Side-chain replacements in a nanobody against a PKD domain-containing protein

Target, a PKD domain-containing protein from the Sinorhizobium/Ensifer group: MATDDRKAPDGRLTASTRSGPVPLEVTFFAHGGGAVYFGGAWLDFGDGEKAMVCRPGSGCRKTSATHTYSQAGIYCARLTGEGEGEPLLLGSVTITAGH

Starting nanobody, numbered sequentially along its chain: DVQLVESGGGLVQAGGSLRVSCAASGRTSNIYAMGWFRQAPGKEREFVAAIYWRSGKTYYADSVKGRFTISRDSAKNTVYLQMNSLKPEDTAVYYCAALPRIGTPSGTATLSEIYWGQGTQVTVSS

Folding the sequences together gives this model.
């Protein structure tokens, strides 16, 4: 059914909303499942906070994270995975938190 | 452009062992990692084990740690899964996966597409 994450790496990270007034709560979804995350996956929210969204070897059955932006700003949230010598960029999304 | 052929599945009694293999052919020079996933009827495909091609580093699902061993033969582009102490819960179609590495213009590597084999049935009887 859902085969689109095999061909669309820029859609691998999505967000419940991309903009709104602070405090802005955003739920991020990491798509692609365990096939791309077997070595772990981390989400940098772009405001200095980070979360592990997939523990290495877990199978990544639940691949979402919720974060609240308290300060107005433009943030680049980045999803990364375990790489061979360097992190793999798996996706990104821009969040605009305003007043 | 990468083809994966699994072999070695079959019927085995609980407590037994089975080894499955997956040979990659085609454009294999950029294989970053290979692994095994499984799917039982009515369930989602789940991760079993993976091996990073260059370093040989391995990862296992919690449900198989200590019982299953993934290994590779780089010269043959082949990955193996040795399954010991098999349980009826291990019954599934086992799929080989290959993850090729694709660079971007910025120099950051990303995964573009995952290649899947057709699967091999493993049935563990009680």
């Amino acid at each position: 059914m859902a085969t689109d994450d095999r061909k669309a790496p820029d859609g691998r990270l999505t967000a419940s909303t991309r903009s709104g007034p602070v405090p802005l709560e955003v739920t991020f979804f990491a798509h692609g499942g365990g096939a791309v995350y077997f070595g772990g996956a981390w989400l940098d929210f772009g405001d200095g906070e980070k979360a592990m969204v997939c523990r290495p070897g877990s199978g990544c059955r639940k691949t979402s994270a919720t974060h609240t932006y308290s300060q107005a700003g433009i943030y680049c949230a980045r999803l990364t995975g375990e790489g061979e010598g360097e992190p793999l960029l798996l996706g990104s999304v821009t969040i605009t938190a305003g007043h | 452009d990468v083809q994966l052929v699994e072999s070695g599945g079959g019927l085995v009694q609980a407590g037994g062992s089975l080894r499955v293999s997956c040979a990659a052919s085609g454009r294999t020079s950029n294989i970053y990692a290979m692994g095994w996933f499984r799917q039982a009827p009515g369930k989602e495909r789940e991760f079993v084990a993976a091996i990073y091609w260059r370093s040989g580093k391995t990862y296992y699902a919690d449900s198989v740690k200590g019982r299953f061993t993934i290994s590779r033969d780089s010269a043959k582009n082949t990955v193996y899964l040795q399954m010991n102490s098999l349980k009826p819960e291990d019954t599934a179609v086992y799929y080989c996966a290959a993850l090729p590495r694709i660079g971007t213009p910025s120099g950051t590597a990303t995964l573009s597409e995952i290649y899947w084999g057709q699967g091999t049935q493993v049935t563990v009887s009680s």

All structures were generated by a model, and every effect on binding was computed from them rather than measured.

1. The nanobody mutant Tyr52→Asp + Tyr59→Phe + Leu111→His + Ser112→Ala was predicted to bind much more weakly than the starting design, which remained the template. In CDR2, both tyrosines had rested against target Phe38. In CDR3, Leu111 had nestled among target Val36, Leu88 and Leu90, while Ser112 had no steady partner. The mutant could not be placed reliably, but putting polar groups against two hydrophobic patches was a plausible cause.

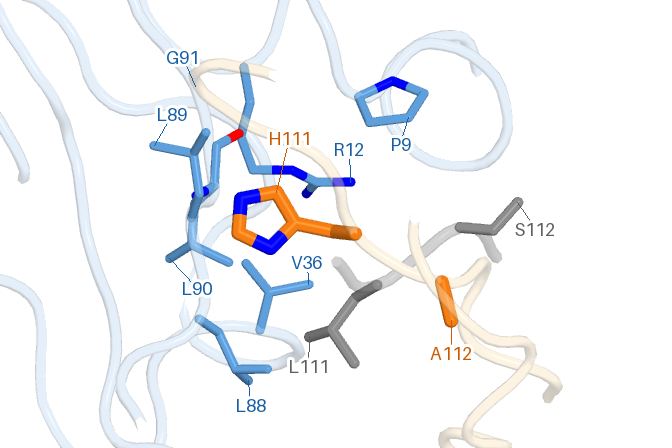
Leu111→His + Ser112→Ala overlaid on the template's pose near target Val36, Leu88 and Leu90, with old side chains gray, new ones orange and target residues blue. Throughout, dashed lines are the polar contacts of just the one model drawn; the description keeps to bonds found in a majority of the models.

2. Tyr32→Lys + Tyr59→Leu + Ser112→Gly + Glu113→Asp weakened predicted binding. Binder Tyr32, in CDR1, had touched target Gly83, Glu84 and Leu88 and hydrogen-bonded to the target backbone at Glu82 and Glu84. Binder Ser112 and Glu113 had made no lasting contact. Removing two aromatic rings from the interface may have mattered most, although no dependable pose emerged to show it.

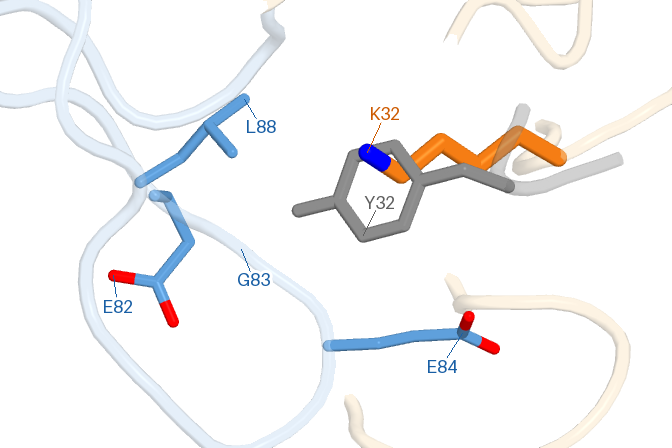
Tyr32→Lys beside target Glu82, Gly83, Glu84 and Leu88.

3. With Tyr59→Gln + Ala109→Ile + Thr110→Trp + Leu111→His, the nanobody was expected to bind far more weakly. Its CDR3 had followed a target strand, with Ala109 bonded backbone to backbone with target Leu89 and Thr110 grazing the same residue. Bulkier side chains might have crowded this pairing, and the packing of binder Tyr59 and Leu111 was also at risk. The mutant's pose was too uncertain to tell.

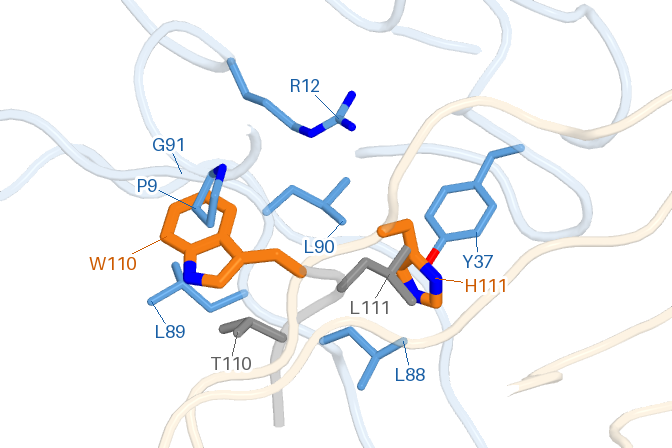
Thr110→Trp + Leu111→His near target Tyr37, Leu88, Leu89 and Leu90.

4. The Ala109→Pro mutant was predicted to bind more tightly and became the template. Proline kept the backbone hydrogen bond to target Leu89 and added packing against target Glu86 and Leu88. Its ring restricts backbone rotation, so it may also have steadied CDR3 along the strand. Elsewhere, binder Arg27 gained salt bridges to target Asp4 and Asp5, and binder Asp1 met target Arg6, though Leu111 lost touch with target Val36.

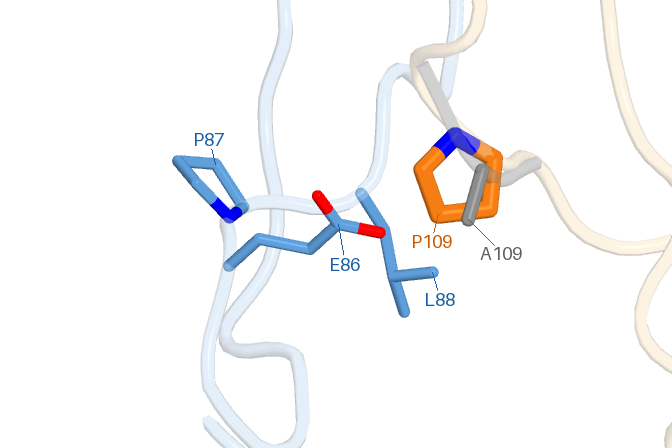
Ala109→Pro alongside target Glu86, Pro87 and Leu88.

5. Glu113→Asn gave weaker computed binding. This CDR3 glutamate had leaned on target Pro9, whereas asparagine only skimmed the target from Lys7 to Asp10. The contacts recently gained by binder Asp1 and Arg27 disappeared too. The shorter, neutral side chain may have loosened the hold on the target's N-terminal segment.

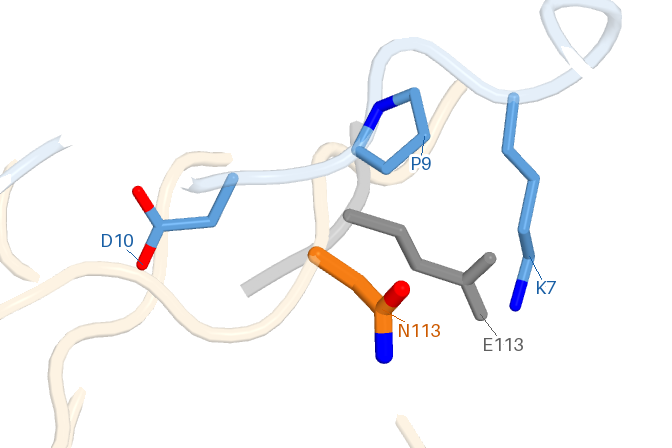
Glu113→Asn near target Lys7, Pro9 and Asp10.

6. Tyr32→Phe + Tyr52→Phe + Trp53→Leu + Glu113→Asn tightened predicted binding, and all four replacements entered the template. Without their hydroxyls, the rings lost hydrogen bonds to the target backbone, but Phe32 still met target Leu88 and Phe52 still met target Phe38. Binder Leu53 merely brushed target Glu84. Binder Arg54 and Arg101 gained hydrogen bonds to target Glu84 and Gly83, respectively, and Leu111 regained target Val36. Since Glu113→Asn alone had been unfavorable, the benefit probably arose among the other three replacements.

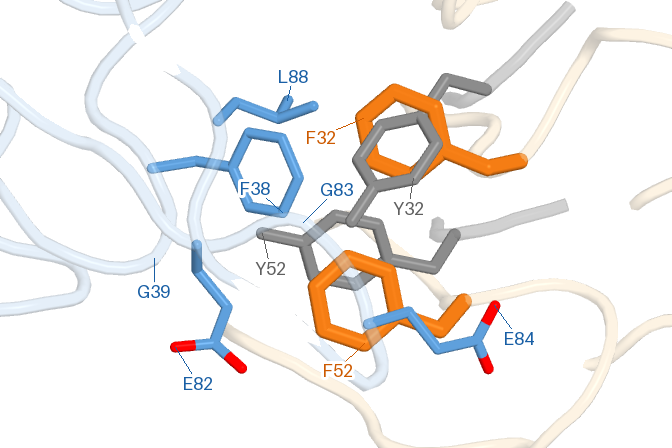
Tyr32→Phe + Tyr52→Phe with target Phe38, Glu82, Gly83, Glu84 and Leu88.

7. Pro109→Lys + Leu111→Pro was modelled as binding more weakly. Lys109 preserved the backbone bond to target Leu89 but gave up proline's packing against target Glu86 and Leu88. Pro111 touched target Leu88 and Leu90 instead of Val36. Losing the proline that had helped in mutant 4 was a reasonable explanation, though the two effects could not be separated.

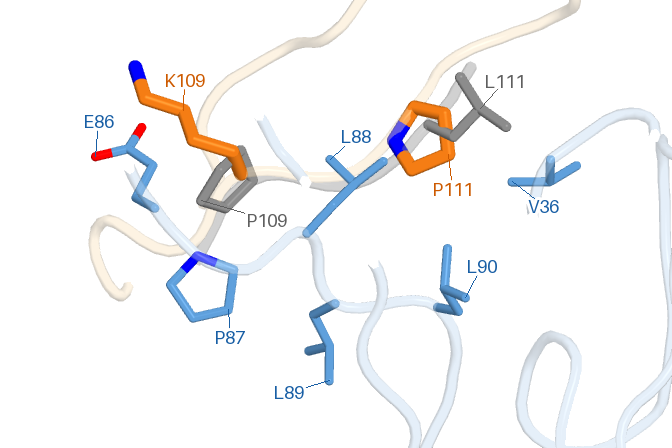
Pro109→Lys + Leu111→Pro beside target Val36 and the stretch from Glu86 to Leu90.

8. Leu99→Phe + Thr110→Gly produced a mutant expected to bind more tightly, which became the template. In CDR3, Leu99 had reached only target Phe38, whereas phenylalanine engaged Tyr37 as well, suiting this aromatic target loop. Gly110 lost threonine's hydrogen bond to the backbone of target Leu89, but its flexibility may have let CDR3 settle differently. Target Glu82 also gained a salt bridge from binder Lys57 and a hydrogen bond from binder Tyr59. Neither replacement was tested alone.

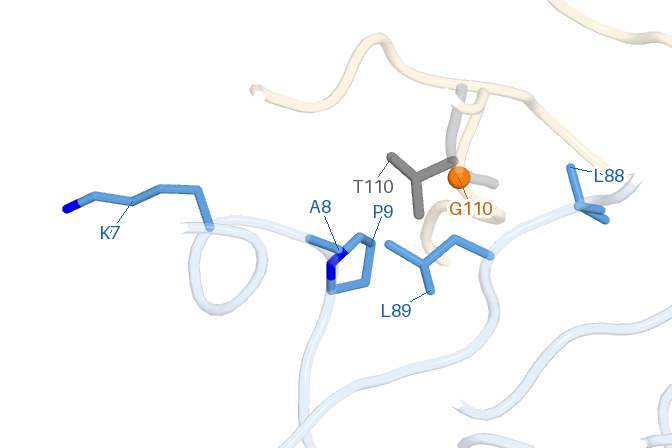
Thr110→Gly near target Pro9, Leu88 and Leu89.

9. Predicted binding became much weaker with Leu53→Phe + Ser106→Gly + Ser112→Pro + Asn113→Asp. Position 53 remained marginal, but the three replaced CDR3 residues had no steady partners, and the nanobody shifted. Gly106 lost serine's hydrogen bond to target Arg78, and Pro112 lost a backbone bond to target Arg12. Proline's rigidity, apparently useful at 109, may have distorted the loop here.

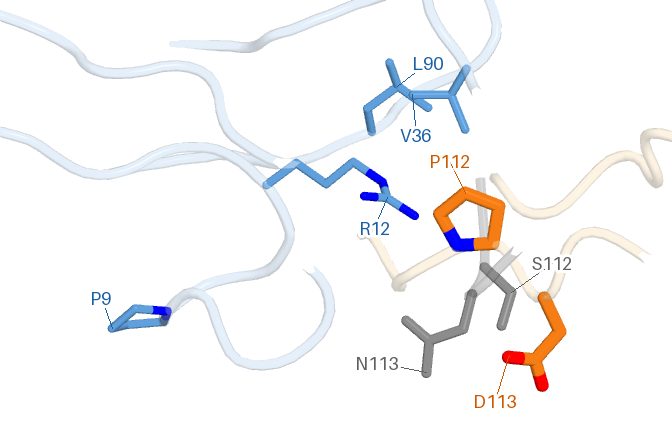
Ser112→Pro + Asn113→Asp with target Pro9, Arg12, Val36 and Leu90.

10. The Phe52→Tyr + Ser112→Thr mutant was computed to bind far more weakly. Tyr52 recovered its hydrogen bond to the backbone of target Glu82, and Thr112 kept the backbone bond to target Arg12, so the local contacts did not explain the drop. Losses appeared farther away, where binder Asp62, Phe99 and Thr104 parted from target Arg55, Tyr37 and Leu89, respectively. An added hydrogen bond did not guarantee a better interface.

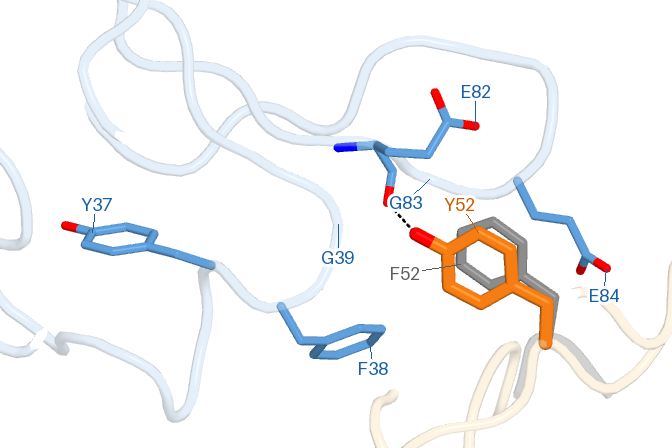
Phe52→Tyr among target Phe38, Glu82, Gly83 and Glu84.

11. Phe32→Tyr + Ser55→His greatly weakened modelled binding. Phe32 had lain against target Tyr37 and Leu88; tyrosine kept Leu88 but exchanged Tyr37 for target Glu84. In CDR2, His55 retained serine's contacts with that glutamate. The nanobody moved, separating its Phe99 from target Tyr37 and its Ser106 from target Arg78. The polar hydroxyl may have drawn the ring out of its hydrophobic seat, although histidine could also have contributed.

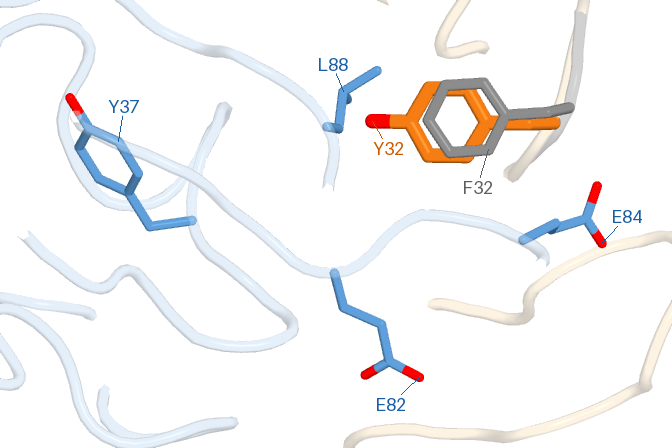
Phe32→Tyr near target Tyr37, Glu82, Glu84 and Leu88.

12. With Leu111→Ile, the nanobody was predicted to bind more weakly. In the template, leucine packed against target Arg12, Tyr37, Leu88 and Leu90, while its backbone bonded to target Arg12 and Leu89. Isoleucine, in an altered pose, reached only target Val36 and Leu90, and binder Lys57 and Tyr59 released target Glu82. Because the two side chains are similar in size and hydrophobicity, isoleucine's branching nearer the backbone probably spoiled the fit.

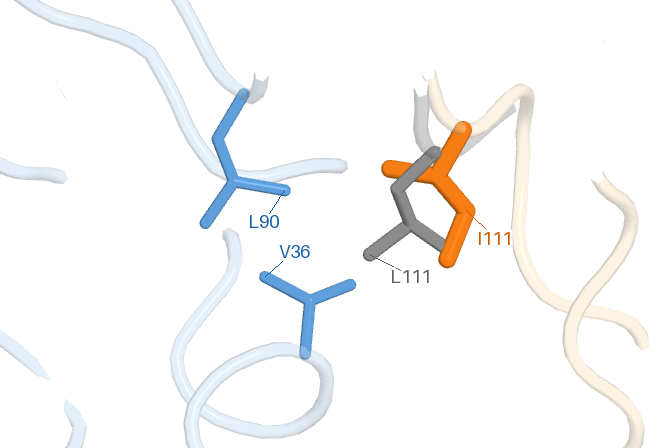
Leu111→Ile beside target Val36 and Leu90, with the template overlaid on the mutant's pose.

13. Phe32→Asn + Phe52→Ser + Arg101→Tyr + Pro105→Asp left predicted binding much weaker. No trustworthy pose was obtained. Small polar residues had replaced the rings that covered target Tyr37, Leu88 and Phe38, likely sacrificing hydrophobic packing. Binder Arg101 had only grazed target Glu84, but Pro105 had rested on target Asp4, which could repel an incoming aspartate.

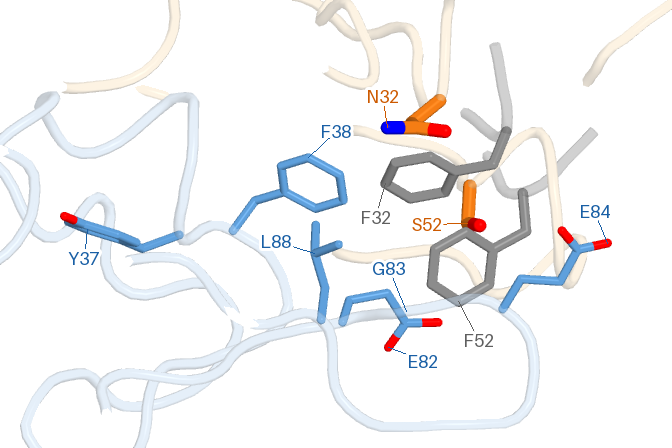
Phe32→Asn + Phe52→Ser with target Tyr37, Phe38, Glu84 and Leu88.

14. The Leu111→Asp mutant was expected to bind more weakly. The nanobody changed position, and aspartate met only target Gly33 in place of leucine's partners. The links from binder Lys57 and Tyr59 to target Glu82 broke again. Burying a carboxylate among leucines is costly, which may explain why aspartate left the site despite the positive charge of target Arg12.

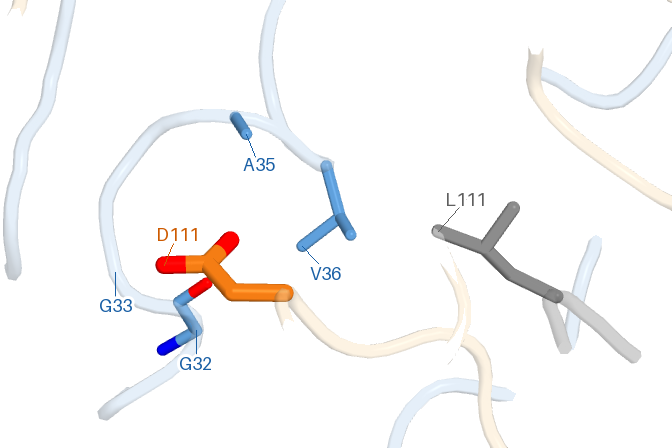
Leu111→Asp near target Gly33, Ala35 and Val36, with the template superimposed on the mutant's pose.

15. Ser55→Gln + Ser106→Arg left computed binding essentially unchanged, and the template was kept. Gln55 maintained the packing and backbone hydrogen bond with target Glu84, a bond that needs no particular side chain. Arg106 traded a hydrogen bond to target Arg78 for a close approach of like charges. The contacts did not reveal why this carried no evident cost.

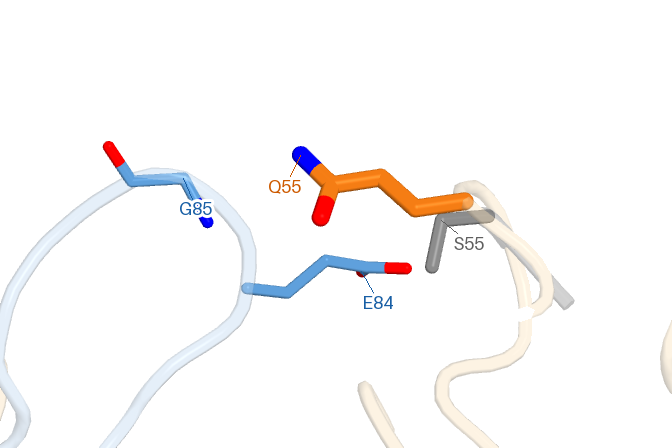
Ser55→Gln beside target Glu84 and Gly85.

16. Leu111→Ser yielded a mutant predicted to bind far more weakly. Serine lost leucine's contacts and made only a glancing one with target Asp10. As the pose changed, binder Phe32 left target Leu88 and binder Ala33 left target Phe38. A small polar side chain presumably could not anchor CDR3, though why serine fared worse than aspartate remained unclear.

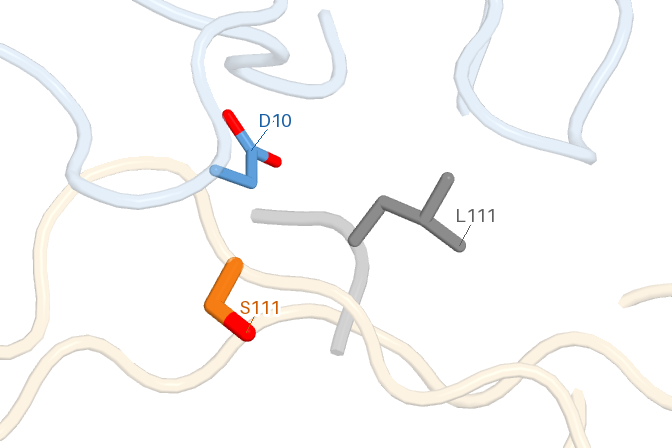
Leu111→Ser near target Asp10, with the template laid over the mutant's pose.

The best design overall was mutant 8, predicted to bind far more tightly than the starting nanobody. It carried Tyr32→Phe + Tyr52→Phe + Trp53→Leu + Leu99→Phe + Ala109→Pro + Thr110→Gly + Glu113→Asn.

Final sequence: DVQLVESGGGLVQAGGSLRVSCAASGRTSNIFAMGWFRQAPGKEREFVAAIFLRSGKTYYADSVKGRFTISRDSAKNTVYLQMNSLKPEDTAVYYCAAFPRIGTPSGTPGLSNIYWGQGTQVTVSS

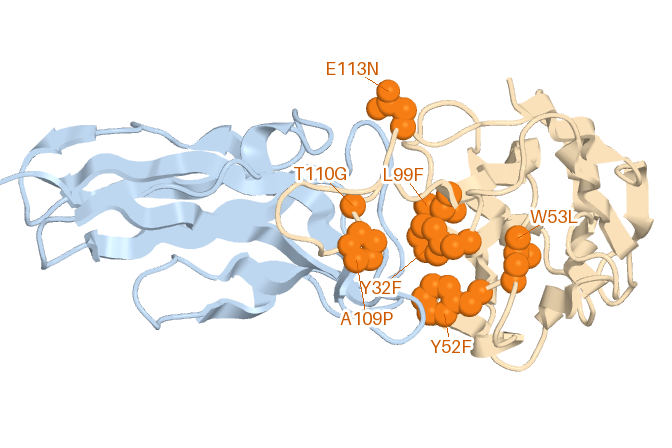
The whole final complex, with the target pale blue, the nanobody pale orange and side chains that differ from the start as orange spheres.

The predictions favored a binder that covered target Tyr37 and Phe38 and followed the target strand from Leu88 to Leu90. The clearest evidence came from single replacements: proline improved on alanine at binder position 109, and leucine outperformed isoleucine, aspartate and serine at 111. Phenylalanines at binder positions 32, 52 and 99 and glycine at 110 were also favored, though only in combinations. Around this core, the best model paired binder Lys57 and Tyr59 with target Glu82, the CDR2 backbone with target Glu84, and framework Glu44 and Asp62 with target Arg61 and Arg55. Binder positions 55 and 106 tolerated glutamine and arginine together. The predictions argued against replacing binder Leu111 and, less directly, against removing the binder's rings at 32, 52 and 59, restoring the hydroxyls at 32 and 52, or placing proline at 112.